Side-chain substitutions in a minibinder against a glutaredoxin domain-containing protein

The target, a glutaredoxin domain-containing protein from Peronosporaceae (possibly a single domain of it): MNAQTCVVLTSSMVSIAEQKYQIGHLKQLLDGNKIAYTEVDCSLEENKETRNHYFEASGIRANYPQVFLQDPEGKDIQYIGSFKEIQVRTRHQRCVTSFHAARFLTAMHT

The starting minibinder, 86 residues long: SFFPAMLIQIIIFKEDNKGDPEAVSLADELFSTLKELEDQGGKGEKEIKEKNKKEFLKVAKDKSLNDREKEIKVLKNKIEIAKKYL

Predicted starting complex, target first:
């Protein structure tokens, strides 16, 4: 069985108040529900190569948080979304009435 | 972790719906069921994902249900399916 790990890209240097709040809120939700994750603080120079690797997978730079699932070796990286993107998808499950939207959400569950 | 995407979606869903006691209760039950399966080594993961997809599509096409009714039924379906593998 392939075990996946959760990786969360954050930054201690974000100036955008909404992102600061969302980073903290996501970490509190993950910690409170005992979901193990690895945090990568993208403001640290030691994490430069690592963050660029994840940015390539998501296509997004410097917009936090970013949530990924990966295999233990880091070869198969799946971008799940930012906190807001995951939140919007969750709300779209409540409002899905079209076949195209349902197909998109169904694909996410595989 | 064997169900990490689903667990993350459930906790964010629960936070967004904390004013709806039925939705919260179902989210908690689904979370607890999936965690129990994870403790057993992730038994049935492929089958659960496949059946969830099938049932989701049936609910999405059901014109007799409003959006909330669809979400509640999807949660109930996911719980029922997961429990078959405990």
């Amino acid at each position: 069985m392939n075990a996946q790990t959760c990786v969360v890209l954050t930054s201690s240097m974000v100036s955008i108040a909404e992102q600061k709040y969302q980073i903290g809120h996501l970490k509190q939700l993950l910690d409170g529900n005992k979901i193990a994750y690895t945090e990568v603080d993208c403001s640290l120079e030691e994490n430069k190569e690592t963050r660029n690797h994840y940015f390539e997978a998501s296509g997004i730079r410097a917009n936090y948080p970013q949530v990924f699932l990966q295999d233990p070796e880091g070869k198969d990286i799946q971008y799940i979304g930012s906190f807001k993107e995951i939140q919007v998808r969750t709300r779209h499950q409540r409002c899905v009435t079209s076949f195209h939207a349902a197909r998109f959400l169904t694909a996410m569950h595989t | 972790s064997f169900f990490p995407a689903m667990l993350i979606q459930i906790i964010i869903f629960k936070e967004d719906n904390k004013g709806d006691p039925e939705a919260v209760s179902l989210a908690d039950e689904l979370f607890s069921t999936l965690k129990e399966l994870e403790d057993q080594g992730g038994k049935g993961e492929k089958e659960i994902k496949e059946k969830n997809k099938k049932e989701f599509l049936k609910v999405a096409k059901d014109k007799s249900l409003n959006d909330r009714e669809k979400e509640i039924k999807v949660l109930k379906n996911k719980i029922e399916i997961a429990k078959k593998y405990l």

The site is a largely helical surface where the target's nonpolar Leu29, Leu30, Ile35, Leu69, Phe83 and Ile86 lie among the polar His25, Asn33, Gln87 and Arg91. The binder meets it mainly through its first helix. All structures and binding effects described here are computed predictions rather than measurements. Every substitution is in the binder, and each mutant is compared with the parent sequence, the best design up to that point.

1. Leucine in place of Pro4, early in the first helix, is predicted to be advantageous. Proline rests against target Leu69; leucine keeps that contact and also reaches target Gln4 and Thr5, although binder Phe2 leaves target Met1. The longer nonpolar side chain probably fills this edge of the site better. Leu4 is carried forward.

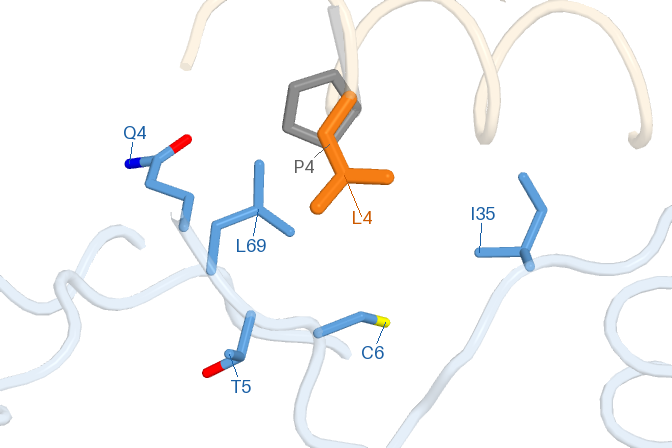
Leucine (orange) in place of Pro4 (gray), with target Gln4, Thr5, Cys6, Ile35 and Leu69 in blue. Here and below, any dashes link polar atoms that lie close in one sampled model; the text follows the consensus of the predictions, so the two can differ.

2. With tyrosine in place of Asp16, in the first helix, the predicted effect is negative. Aspartate forms a salt bridge with target Arg91, whereas tyrosine hydrogen-bonds to target Gln22 and lies against Phe83. The binder shifts, drawing its Ile12 away from target Ile86 and Gln87. The new contacts apparently cannot repay these losses.

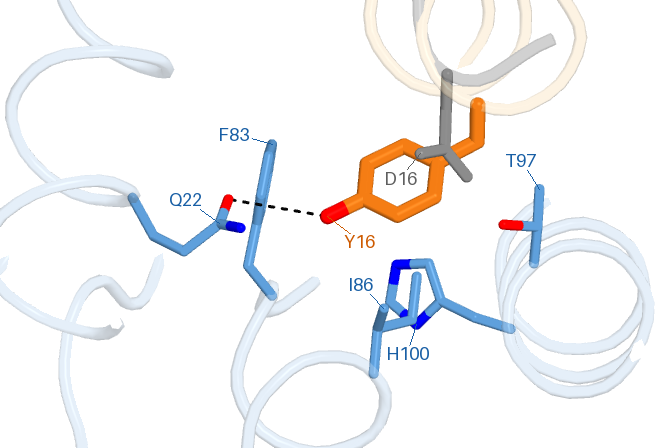
Tyrosine in place of Asp16, overlaid in the mutant's pose, with target Gln22, Phe83 and Ile86.

3. Valine in place of Asn17, the next residue along, is predicted to be damaging. Asparagine hydrogen-bonds to target Arg94, while valine finds no lasting partner. The binder again moves, and its Ile12 loses target Ile86 and Gln87, suggesting that the polar contact helps position the helix.

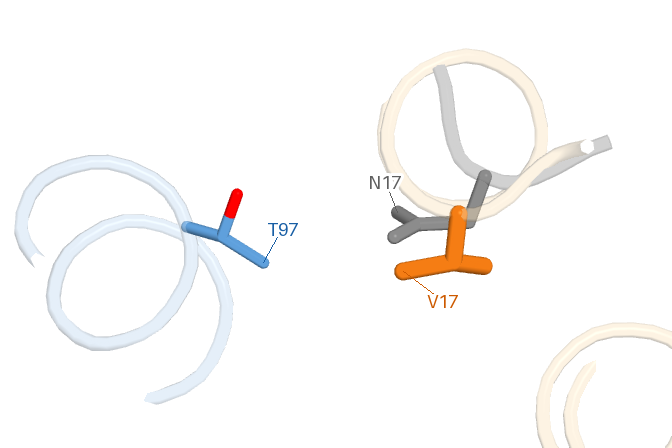
Valine in place of Asn17, overlaid in the mutant's pose, with target Thr97.

4. For phenylalanine in place of Ile12, midway along the first helix, the predicted effect is positive. The ring retains isoleucine's contacts with target Phe83, Ile86 and Gln87 and extends to Leu26 and Thr90, so it seems to fill spare room between the target's helices. Binder Lys14 also gains a hydrogen bond to target Asn33, while binder Phe56 parts from target Leu105. Phe12 joins the parent sequence.

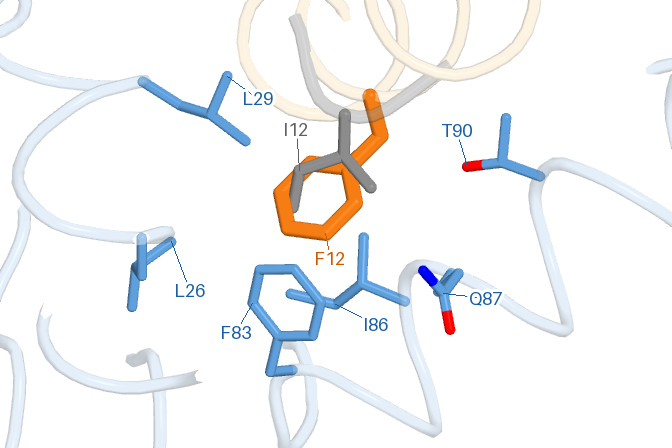
Phenylalanine in place of Ile12, among target Leu26, Phe83, Ile86, Gln87 and Thr90.

5. Threonine in place of Asp16 is predicted to be severely damaging. The salt bridge to target Arg91 gives way to a contact with target Thr90, and in the altered pose binder Phe12 loses target Gln87 and Thr90. A small polar side chain appears insufficient here without the negative charge.

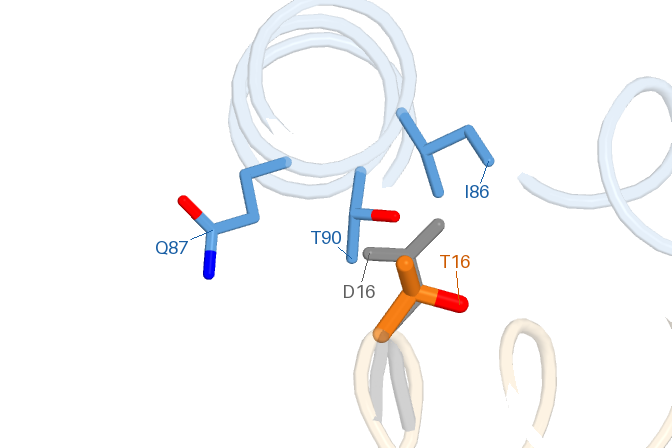
Threonine in place of Asp16, overlaid in the mutant's pose, with target Ile86, Gln87 and Thr90.

6. Valine in place of Leu57, in the third helix, is predicted to be tolerated. Neither side chain engages the target consistently, which may explain the indifference. A new contact between binder Lys70 and target Cys95 brings no evident advantage, and Leu57 stays.

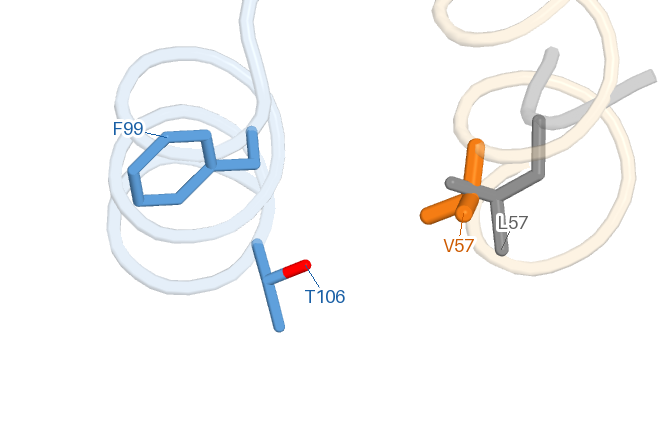
Valine in place of Leu57, with target Phe99 and Thr106.

7. Tryptophan in place of Asp16 has a strongly negative predicted effect. The indole settles against target Ile86 and Ala101, the Arg91 salt bridge disappears, and the displaced binder loses part of its Phe12 packing and its Lys14 hydrogen bond. Tyrosine, threonine and tryptophan differ widely in size, so the missing charge is the likeliest common cause.

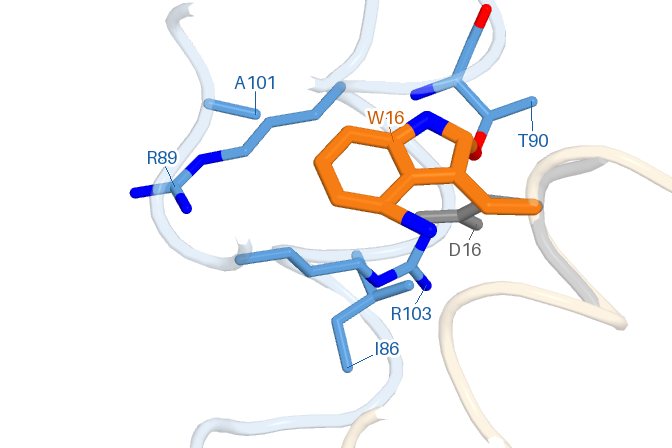
Tryptophan in place of Asp16, overlaid in the mutant's pose, with target Ile86, Thr90 and Ala101.

8. Isoleucine in place of Lys78, in the fourth helix, is predicted to be highly damaging. Lysine has no regular partner on the target. Isoleucine meets target Phe104, but the pose changes and binder Lys14 loses its hydrogen bond to target Asn33. An added nonpolar contact is thus no guarantee of improvement.

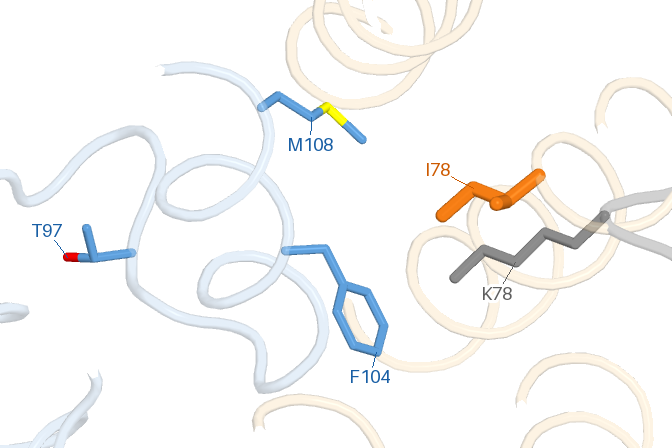
Isoleucine in place of Lys78, with target Thr97, Phe104 and Met108.

9. The predicted effect of histidine in place of Phe31, in the second helix, is negative. Phenylalanine sits against target Asn33 and Ile35, which histidine only grazes. The smaller, more polar ring is presumably a poorer cover for the target's isoleucine.

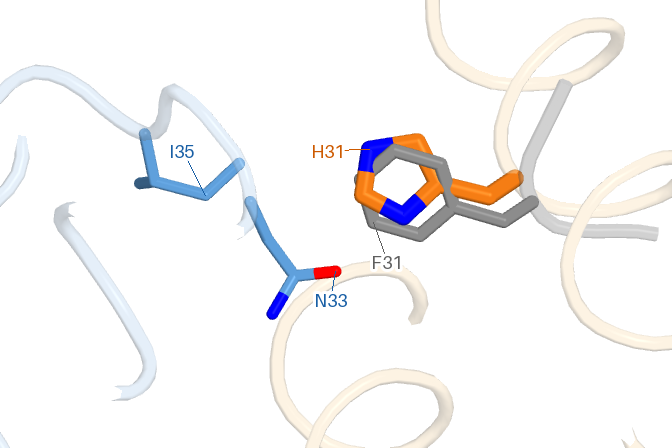
Histidine in place of Phe31, beside target Asn33 and Ile35.

10. Serine in place of Lys78 is predicted to be damaging. Neither residue holds a contact with the target, yet the binder moves and its Asn17 loses the hydrogen bond to target Arg94. Since both a polar and a nonpolar replacement disturb the pose, lysine may act indirectly; its contacts do not show how.

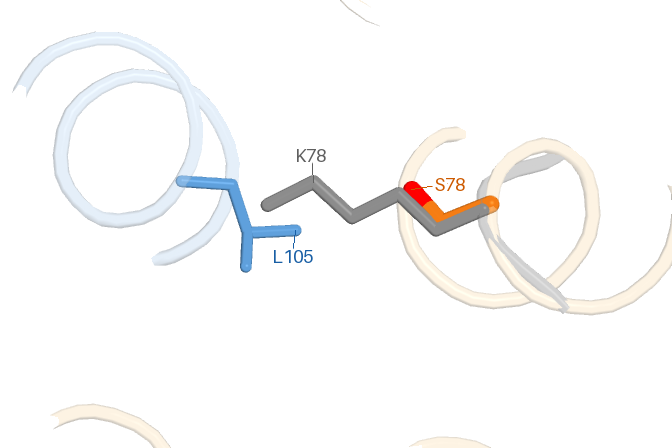
Serine in place of Lys78, overlaid in the mutant's pose, with target Leu105.

11. A mutant combining phenylalanine in place of Leu4, leucine in place of Phe12 and tryptophan in place of Phe31 has a strongly negative predicted effect. In the parent sequence, Leu4 and Phe31 both touch target Ile35, and Phe12 lies between the target's helices. The mutant cannot be placed reliably on the target, so its contacts are unknown, and no single substitution can be blamed.

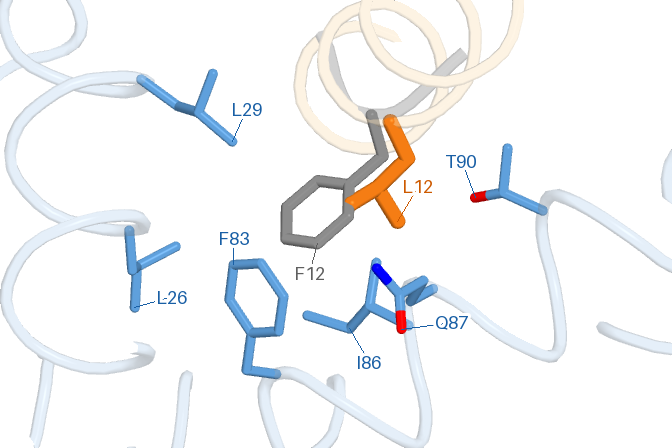
Leucine in place of Phe12, overlaid in the parent's pose, with target Leu26, Phe83, Ile86 and Thr90.

12. Tyrosine in place of Ile8, in the first helix, is predicted to be very damaging. Isoleucine leans on target Ile86, while the mutant adopts no dependable pose. A long ring with a polar tip may be too much for the space between the two proteins.

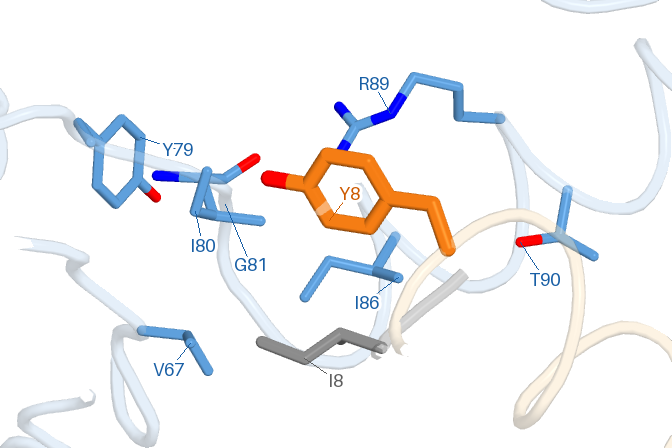
Tyrosine in place of Ile8, overlaid in the parent's pose, with target Val67, Ile80 and Ile86.

13. Together, leucine in place of Phe12, valine in place of Asn17 and methionine in place of the third helix's Phe56 are predicted to be severely damaging. The binder shifts, and its Leu12 meets target Val67 and Gly81, keeping only Phe83 of the ring's former partners. Binder position 17 loses its hydrogen bond to target Arg94, and position 56 its contact with target Val96. Valine alone is unfavorable in mutant 3, but the share of each substitution here is unresolved.

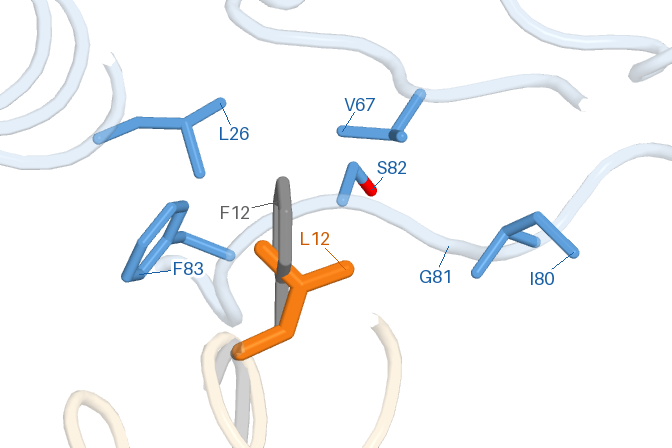
Leucine in place of Phe12, overlaid in the mutant's pose, with target Leu26, Val67, Gly81 and Phe83.

14. Together, aspartate in place of Glu15, arginine in place of Lys35 and threonine in place of Phe56 are predicted to be advantageous. In the first helix, the shorter acid keeps the hydrogen bond to target His25 and the contact with Leu29, though it no longer packs against the histidine. In the second helix, where lysine has no steady partner, arginine hydrogen-bonds to the backbone of target Asn33 and Lys34. Threonine gives up target Val96, while binder Phe2 and Leu4 gain target Ala3 and Cys6, respectively. Arginine suits backbone carbonyls and may contribute, but no mutant isolates it. All three substitutions are carried forward.

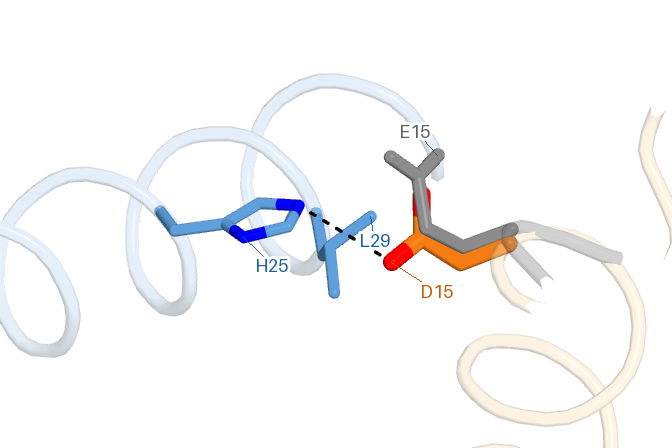
Aspartate in place of Glu15, beside target His25 and Leu29.

15. With methionine in place of Leu4, the predicted effect is neutral. Methionine keeps target Cys6 and Leu69 and exchanges Gln4 and Thr5 for Ile35. Binder Phe2 gains target Met1, while binder Gln9 loses a hydrogen bond to target Gln93. The trade seems even, and the parent sequence keeps leucine.

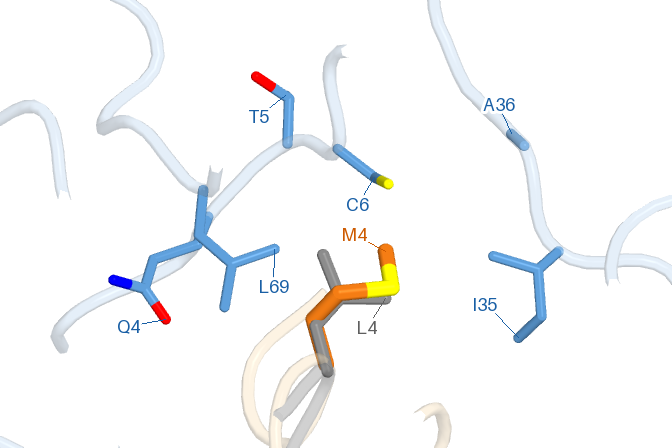
Methionine in place of Leu4, with target Gln4, Thr5, Cys6, Ile35 and Leu69.

16. Arginine in place of Val59, in the third helix, has a strongly negative predicted effect. Neither residue stays in touch with the target, so local contacts offer no explanation. The binder nonetheless moves, bringing its Phe13 and Leu30 onto target Phe99 and losing contacts with target Ala3, Gln4 and Arg94. The large charged side chain may upset the packing of the binder's own helices.

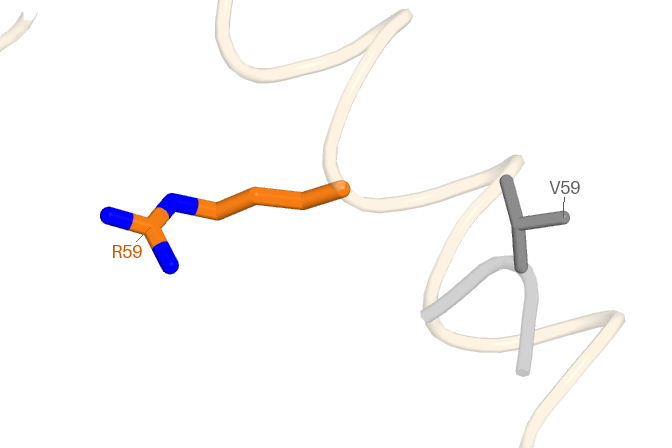
Arginine in place of Val59, overlaid in the mutant's pose, with no target residue near enough to show.

The best design overall is mutant 14, which differs from the start by Leu4, Phe12, Asp15, Arg35 and Thr56. It is predicted to be far better than the starting binder, and its interface is modelled with confidence.

Its sequence: SFFLAMLIQIIFFKDDNKGDPEAVSLADELFSTLRELEDQGGKGEKEIKEKNKKETLKVAKDKSLNDREKEIKVLKNKIEIAKKYL

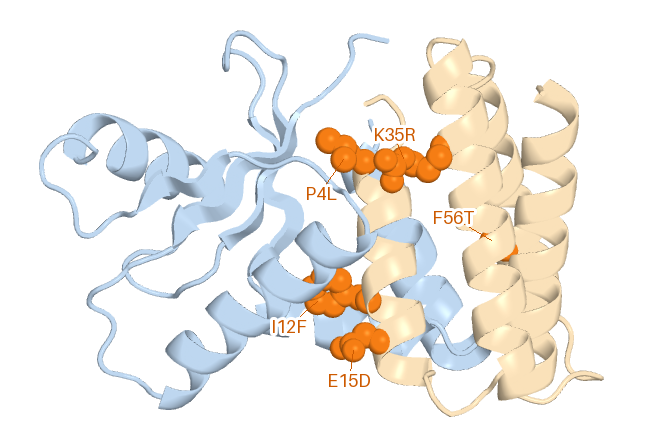
The final complex, with the target pale blue, the binder pale orange and the side chains that differ from the start as orange spheres.

The predictions favor a binder whose first helix presents a fitted nonpolar face. This means leucine or methionine at position 4 against target Cys6 and Leu69, isoleucine at positions 8 and 11, and phenylalanine at position 12 among target Leu26, Phe83, Ile86 and Thr90. Polar residues border that face: an acid at position 15 for target His25, Lys14 for target Asn33, asparagine retained at position 17 and, most clearly, Asp16 for target Arg91. From the second helix, Phe31 covers target Ile35 and Arg35 reaches the neighboring target backbone, although the arginine's separate worth is untested.

The predictions disfavor uncharged replacements for binder Asp16, tyrosine at position 8, valine at 17 and histidine at 31. They also caution against replacing binder Lys78 or putting arginine at position 59, since even a residue with no steady target contact can alter how the whole binder sits.